Mutating a minibinder against fungal dephospho-CoA kinase CAB5

The target was the fungal dephospho-CoA kinase CAB5, an enzyme of coenzyme A synthesis. Its site spanned several helices and loops, mixing charged side chains with hydrophobic patches. The binder was a 66-residue minibinder with two helices and a short tail. All structures and binding outcomes here were computed, not measured.

Target sequence: MLLLGLTGSIATGKSTVSQILSSPPYSLPIIDADKIARQVVEPGTPGYNAIVSHFSSSTPDLLEPPSSSTGGEAGTNGKGRPLNRPALGRRVFGQGREEDRKVLNGIVHPAVRKELYRQMLWAYLRGSWAVVLDIPLLFESGWEAMCGTIMVVAVKDQEVQIQRLRQRDSHLTDEDARNRVASQWDVRDKARRAEARGRERGVVVWNDGGKEDLKREIKNVMVEVKKSSPQWWAWLLLVNPGMMALVASWNYFLGWWSKRQWEQRKAKEKAKL

Starting binder: SEEEKREAKRMSAQVKAKLEKQMSATAKRLDALEASGASKEDIEKTAMLLDQLTQDYMFALGNRPD

Predicted complex (target, then binder):
């Protein structure tokens, strides 16, 4: 199974590419690392319990206030009230909070890693020829080493990113939008790094234009990606489990039969004495 | 592959450092807005930015293969 790493930067259109890849004709399973990072700290998870256990005494507003629309004191579905994410951020990014950041890292990192591997295993067991690892920080995290092919969704003009981000998040000032783009690794540098892997192992999808241009570029890239993947071996093993069992049984029988013939020949030689 | 691991760690540290700086500045701005009695709208906008940055940081923390 091919691990196709999908990355980009904020507001480059990576989610649109992910949607196209999950839709016909590609219909690829998508493992969304940003979604997983939210899921592992939802109420009822070990990550949530660990965060509440460590931070609740020092952060009185750690949980969102009870509301009848969110299940009151017990939270939605009785699993607890959701984390107040701004409060958690204020707790761990205040002055002198390096130890709290280390604790948060120790809770979140193993949980995300475990869930990523679980979803990869599930895609493999379903017989997918490829799975898309949608990881915004693919190179920064080191996950690119696990990917056979990396796809970077990029824009040539940084102002396109800023304009798209402000359109999406109307609450951002121009300064806040520029700072958020600047906090991420430059997507043009990511693009160059993907190209450095070689044409089949690193591809760039430029999304400065419209959706139809994007679909056409993805089509061209995916032809090359699919050509380099030996998916027919996966189909052979999946379709013929009975044949593998029959072959194994037959080989065992032949070994037993050869041993029996050997024993009969030895018995005959002994009888001549 | 050893050089790739070292470069990834260096880049991860750069991204985290930039996020920590921006989050610290945003947290200070939120505290100042609340202390000054600024409008609920300004406070909410800054809190939304801090929420988005906290999500980015938690993702950067949790997104490693090892």
């Amino acid at each position: 199974m091919l691990l196709l790493g999908l990355t980009g930067s904020i507001a480059t259109g990576k989610s649109t590419v992910s949607q196209i890849l999950s839709s016909p004709p590609y219909s690829l399973p998508i493992i969304d690392a940003d979604k997983i990072a939210r899921q592992v700290v939802e109420p009822g998870t070990p990550g949530y319990n660990a965060i509440v256990s460590h931070f609740s005494s020092s952060t009185p507003d750690l949980l969102e206030p009870p509301s009848s629309s969110t299940g009151g004191e017990a939270g939605t579905n009785g699993k607890g009230r959701p984390l107040n994410r701004p409060a958690l951020g204020r707790r761990v990014f205040g002055q002198g909070r390096e130890e709290d950041r280390k604790v948060l890292n120790g809770i979140v990192h193993p949980a995300v890693r475990k869930e990523l591997y679980r979803q990869m295993l599930w895609a493999y067991l379903r017989g997918s020829w490829a799975v898309v690892l949608d990881i915004p920080l693919l190179f920064e995290s080191g996950w690119e080493a696990m990917c056979g092919t990396i796809m970077v969704v990029a824009v040539k003009d940084q102002e396109v990113q800023i304009q798209r981000l402000r359109q999406r998040d109307s609450h951002l000032t121009d300064e806040d939008a520029r700072n958020r783009v600047a906090s991420q690794w430059d997507v043009r540098d990511k693009a160059r790094r993907a190209e450095a892997r070689g044409r089949e192992r690193g591809v760039v999808v430029w999304n400065d234009g419209g959706k139809e241009d994007l679909k056409r570029e993805i089509k061209n890239v995916m032809v090359e990606v699919k050509k380099s993947s030996p998916q027919w071996w996966a189909w052979l093993l999946l379709v013929n489990p009975g044949m593998m069992a029959l072959v194994a049984s037959w080989n065992y029988f032949l070994g037993w039969w050869s041993k029996r013939q050997w024993e009969q020949r030895k018995a005959k030689e002994k009888a001549k004495l | 592959s050893e050089e790739e691991k070292r470069e990834a760690k260096r880049m991860s540290a750069q991204v985290k450092a930039k996020l920590e700086k921006q989050m610290s500045a945003t947290a200070k701005r939120l505290d100042a807005l609340e202390a000054s009695g600024a409008s609920k709208e300004d406070i909410e906008k800054t809190a939304m930015l801090l929420d988005q940055l906290t999500q980015d940081y938690m993702f950067a923390l949790g997104n490693r293969p090892d």

The first design carried N63L, which in the model appeared to improve binding. At the end of the binder's second helix, Asn63 had made a backbone hydrogen bond to target Trp143. Leucine instead packed against target Ile135 and Trp143, a greasy surface that probably suited it better than a polar amide. This design became the current lead.

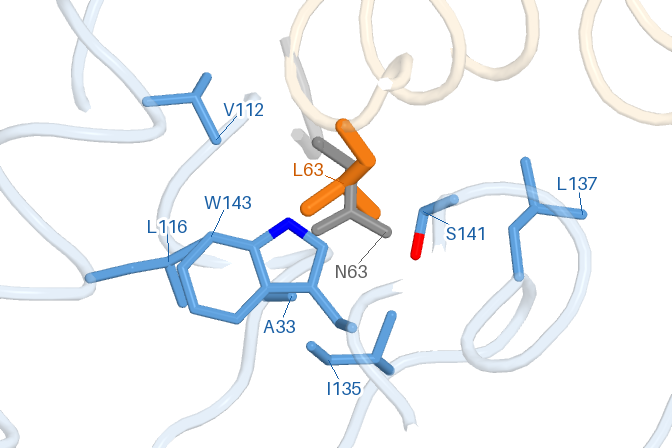
N63L, with the old side chain gray, the new one orange and target residues, including Ile135 and Trp143, blue. Dashes in these pictures mark polar contacts in a single prediction; some don't hold up in repeat predictions, and the text doesn't count them.

Adding E4I, L53R and L63N rendered the binder less sticky in the prediction, and the design was dropped. It could not be placed reliably on the target, so its contacts were unknown. It gave up the Leu63 packing and put a positive charge where Leu53 had grazed target Arg180, both plausible costs.

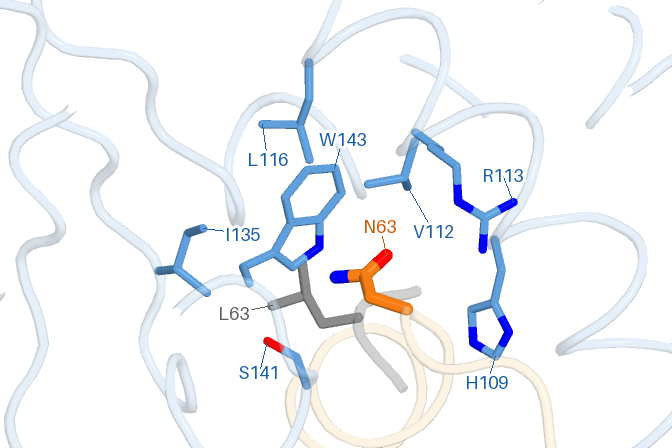
L63N beside target Ile135 and Trp143.

When S12V, T54A and P65L went into the current lead, predicted affinity fell sharply. Again the placement was too uncertain to explain the result. Alanine lacks the hydroxyl of Thr54, which had hydrogen-bonded to the backbone of target Arg85, but no single mutation could be blamed.

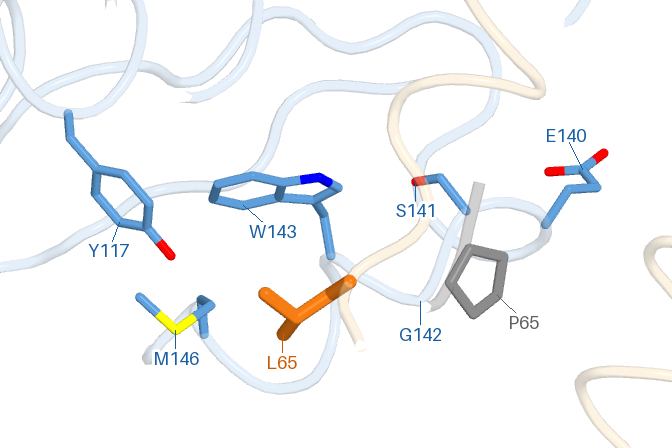
P65L near target Ser141, Gly142 and Trp143.

A8G, M11F and Q55N appeared to weaken modelled binding and were discarded. In the first helix, Phe11 packed on target Trp185 as methionine had, while Gly8 made no steady contact and may have loosened the helix. The shorter Asn55 kept a hydrogen bond to target Arg85 but lost glutamine's packing there and on target Arg38.

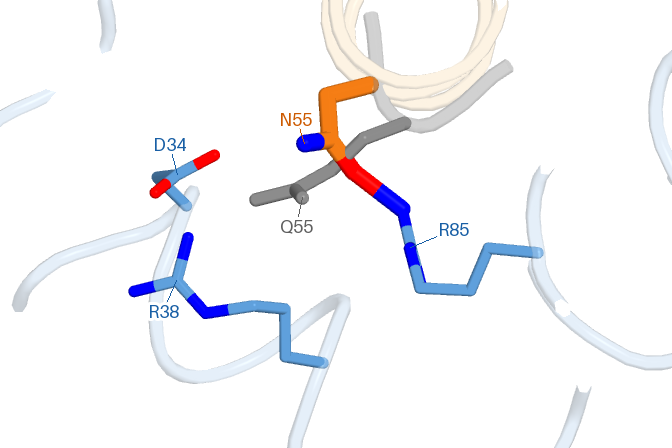
Q55N with target Asp34, Arg38 and Arg85.

E34K, M48K and G62A together made the binder stickier by prediction, and all were carried into the current lead. The contacts did not explain why. Binder Lys34 gave up glutamate's salt bridge to target Arg90, Lys48 lay against target His171 as methionine had, and Ala62 kept a backbone hydrogen bond to target His109.

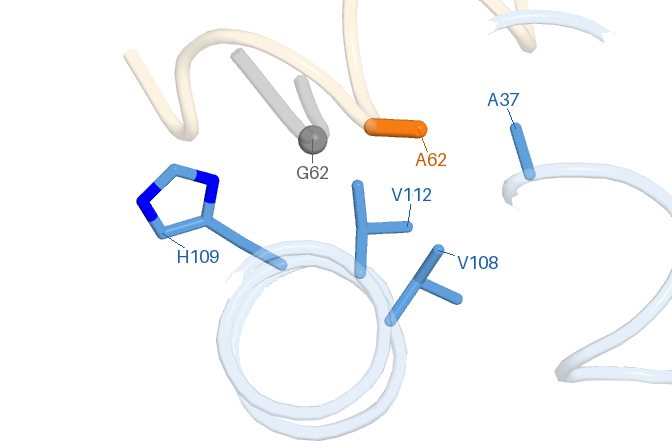
G62A near target Val108, His109 and Val112.

With F59V and A62G, computed affinity rose, and this design became the current lead. In the second helix, Phe59 had spread across target Ala33, Asp34, Ala37, Pro136 and Leu137, whereas valine touched only Asp34. The restored Gly62 kept the bond to target His109. Smaller side chains may have let the binder settle differently, since its Val15 now reached target Leu137 and its Asp31 regained a salt bridge to target Arg90.

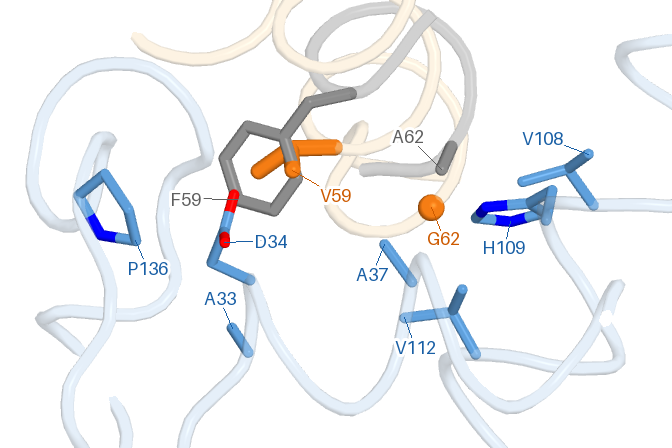
F59V and A62G with target Asp34, Ala37, His109 and Pro136.

A47W, G62S and R64W left the modelled binder much worse at binding and were rejected. Trp47 gained packing on target Pro86, and Ser62 on target Val112. In the tail, however, Trp64 lost arginine's hydrogen bond to target Asn105, and binder Met58 came away from target Leu104. The added bulk may have disturbed the fit.

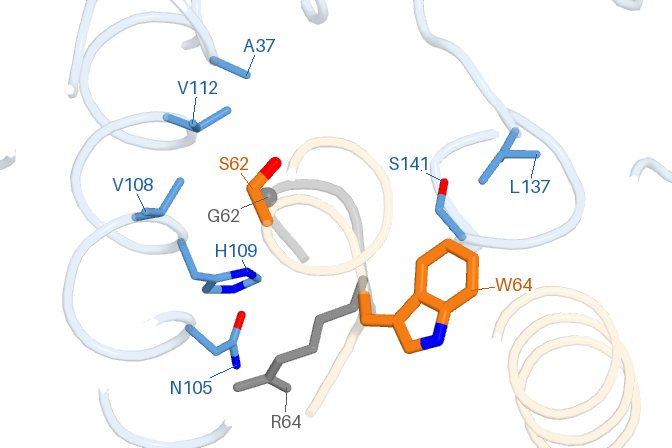
R64W and G62S near target Asn105, His109 and Val112.

L61Y with R64N produced a binder predicted to be less sticky than the current lead. Late in the second helix, Leu61 had nestled against target Leu104, Asn105 and Val108. Tyrosine packed only on Asn105, suggesting that a flat ring fitted this patch poorly. Binder Asn64 turned from target Asn105 toward Ser141.

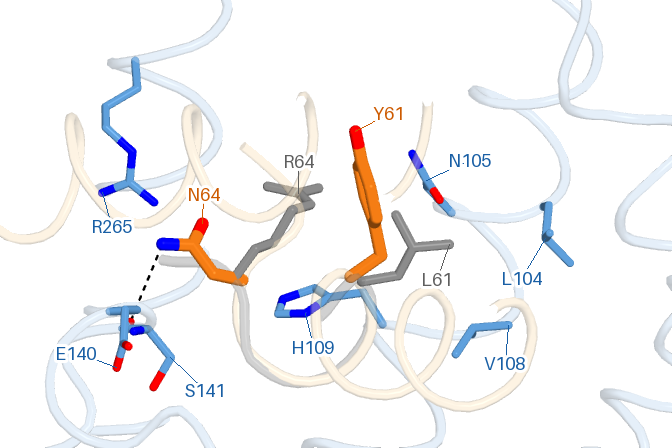
R64N and L61Y with target Leu104, Asn105, Val108 and Ser141.

On introducing S12A, K48G and L61F, expected affinity dropped steeply, so the current lead stood. Phe61 merely brushed target His109, abandoning leucine's patch. Binder Ala12 lost a backbone hydrogen bond to target Glu140, and Gly48 had no side chain to rest on target His171. Any of these could have contributed.

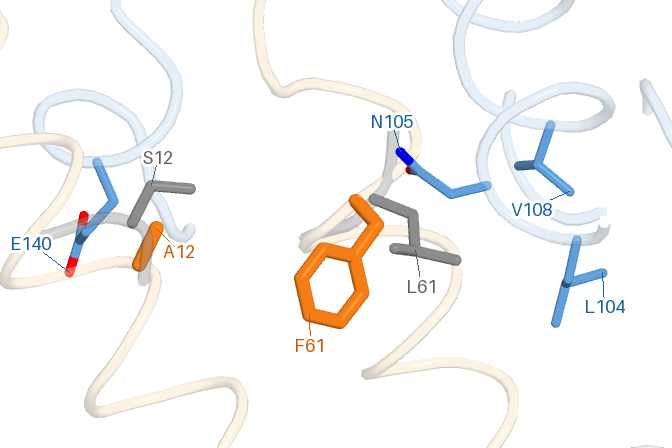
L61F and S12A near target Leu104, Asn105, Val108 and Glu140.

D51L, V59I and L61F also appeared to make binding far poorer in the model and were not kept. Binder Leu51 packed on target Arg85 and Pro86 as aspartate had, though without a charge to complement the arginine, and Ile59 added contact with target Pro136. Phe61 again missed target Leu104 and Val108, so a ring there seemed unsuitable even without a hydroxyl.

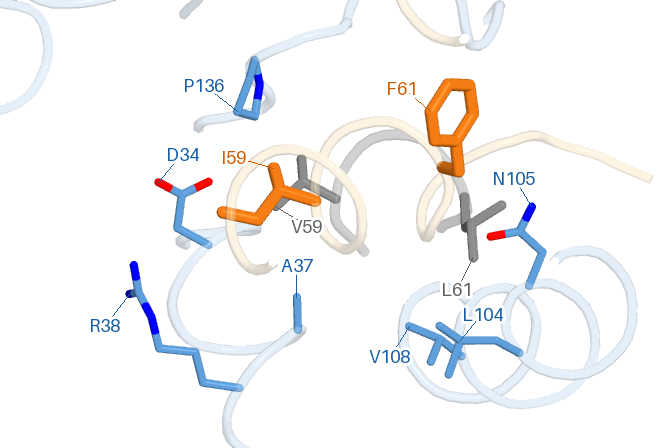
L61F and V59I with target Asp34, Leu104, Val108 and Pro136.

R64P alone made the current lead less sticky in the calculation and was set aside. Proline still packed on target His109 but lost arginine's packing and hydrogen bond with target Asn105. Farther away, binder Ser12 and Val15 lost their contacts with target Glu140, hinting at a wider shift.

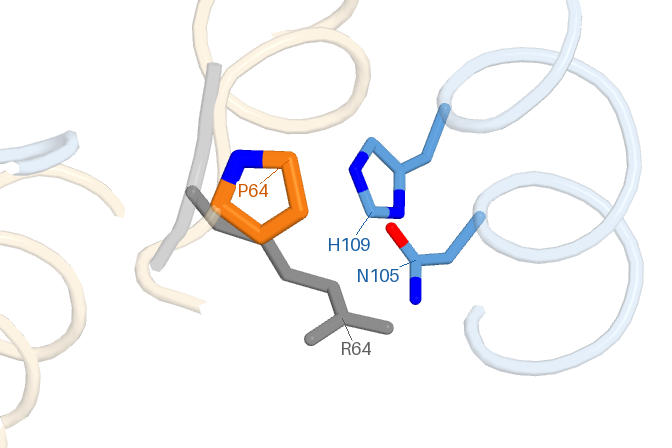
R64P beside target Asn105 and His109.

When K34Y, L49M and Y57W were introduced, predicted affinity fell far below that of the current lead. Binder Tyr34 packed on target Arg90, and Trp57 extended tyrosine's contact with target Phe93 to Arg101 and Leu104. But Met49 lost leucine's seat on target Leu172, Asp176 and Arg180, and nearby binder Gln52 lost its hydrogen bonds. Gains on one side of the helix apparently did not offset losses on the other.

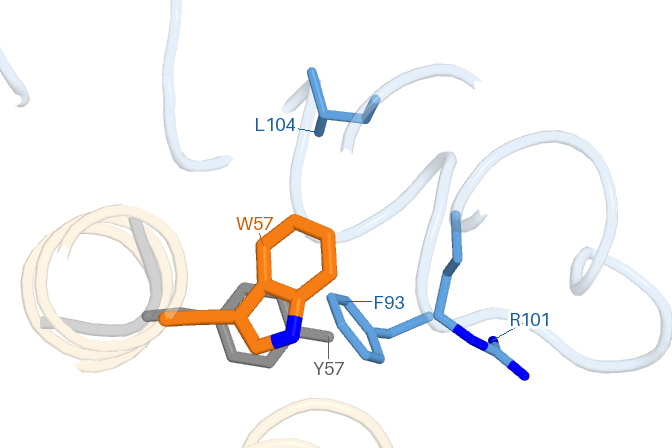
Y57W against target Phe93, Arg101 and Leu104.

S12D, K34N and Q52L left modelled binding about the same, and the current lead was retained. Binder Leu52 kept its packing on target Arg180 but lost glutamine's hydrogen bonds to Asp169, His171 and Arg180, while Asp12 only skimmed target Glu140. Binder Asn34 removed a positive charge near target Arg90, which may have compensated.

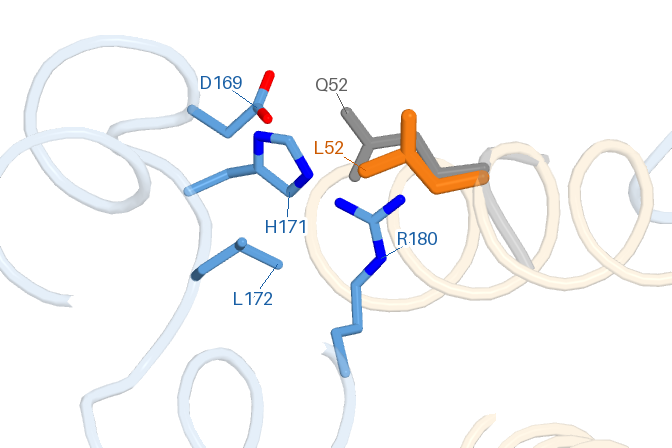
Q52L among target Asp169, His171, Leu172 and Arg180.

K16I, K34E and R64P rendered the binder stickier in the model, and the design became the current lead. Binder Glu34 replaced a likely repulsion with a salt bridge to target Arg90. Pro64 packed on target His109 and made a backbone hydrogen bond to Arg113, while position 16 made no steady contact before or after. Since R64P alone had been unfavorable, the gain depended on one or both companions, most plausibly the charge reversal.

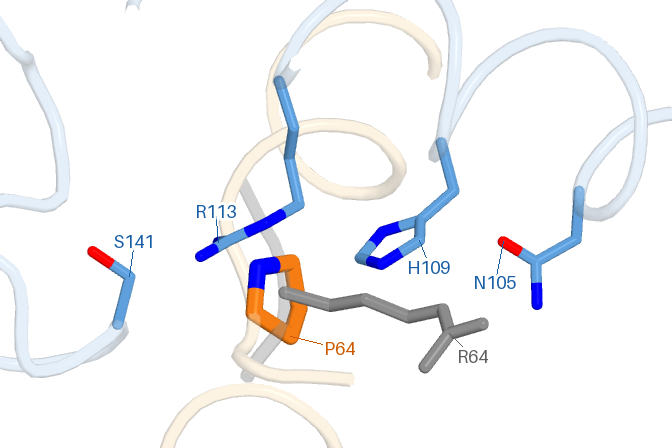
R64P with target Asn105, His109 and Arg113.

With Q22K and E34S in the first helix, computed affinity declined, and neither was kept. Gln22 had packed on target Asn179 and hydrogen-bonded to its backbone, and binder Glu34 had paired with target Arg90. Neither replacement found a steady partner, which probably accounted for the loss.

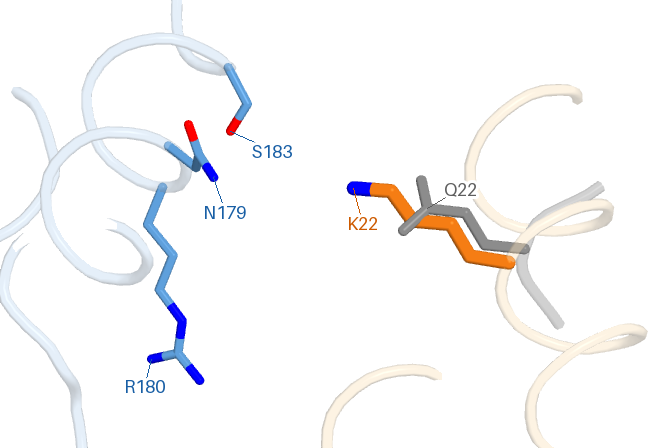
Q22K near target Asn179, Arg180 and Ser183.

R29K, E34K and Q52D appeared to bind less well than the current lead in the model. Binder Lys29 lost arginine's salt bridge to target Asp176, and Lys34 again brought positive charge near target Arg90. Asp52 gained a salt bridge to target Arg180 but sat close to target Asp169, a mixed-charge setting that may suit a neutral side chain better.

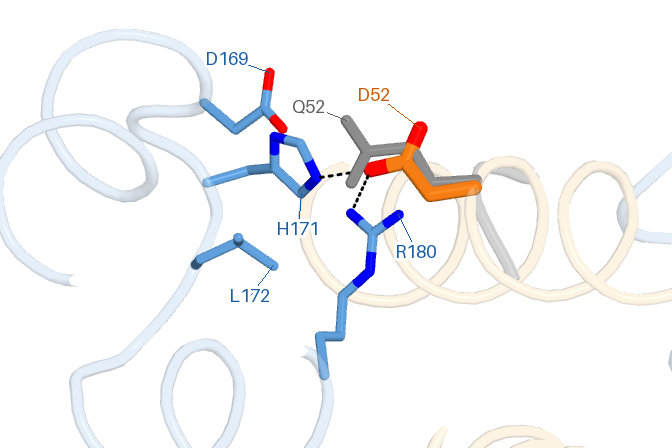
Q52D among target Asp169, His171 and Arg180.

L50I, L61Y and D66W gave a much less sticky binder by prediction and were rejected. Ile50 preserved leucine's packing on target Pro86 and Arg90, but Tyr61 once more missed target Leu104 and Val108. At the binder's tip, Trp66 traded aspartate's hydrogen bond to target His109 and salt bridge to Arg113 for packing on Ser141, probably a poor exchange.

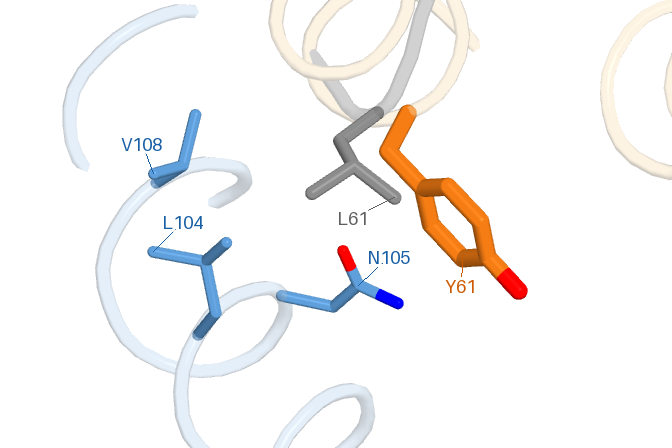
L61Y beside target Leu104, Asn105 and Val108.

The best design overall was the lead formed by K16I, K34E and R64P. It differed from the start by K16I, M48K, F59V, N63L and R64P, and was predicted to bind far better, with a confidently modelled interface.

Final binder: SEEEKREAKRMSAQVIAKLEKQMSATAKRLDALEASGASKEDIEKTAKLLDQLTQDYMVALGLPPD

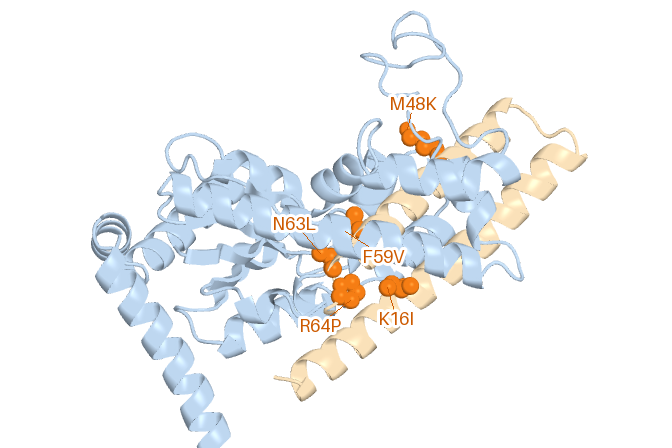
The final complex, with the target pale blue, the binder pale orange and side chains that differ from the start as orange spheres.

The predictions favored a second helix anchored by aliphatic side chains: binder Leu63 on target Ile135 and Trp143, Leu61 on target Leu104 and Val108, and Leu49 on target Leu172. Only Leu63 was supported by a single mutation. Small residues, valine at binder position 59 and glycine at 62, were favored as a pair.

Around these anchors, the favored design matched the target's charges and polar groups. Binder Asp31 and Glu34 met target Arg90, Asp51 met Arg85, Asp56 met Arg180, Asp66 met Arg113, and Arg29 met Asp176. Binder Gln22, Gln52 and Gln55 supplied hydrogen bonds, although Gln52 and Glu34 could each be replaced without a predicted loss in some combinations. The predictions argued against aromatic rings at binder position 61, proline at 64 on its own, and combinations that added bulk at the expense of existing contacts.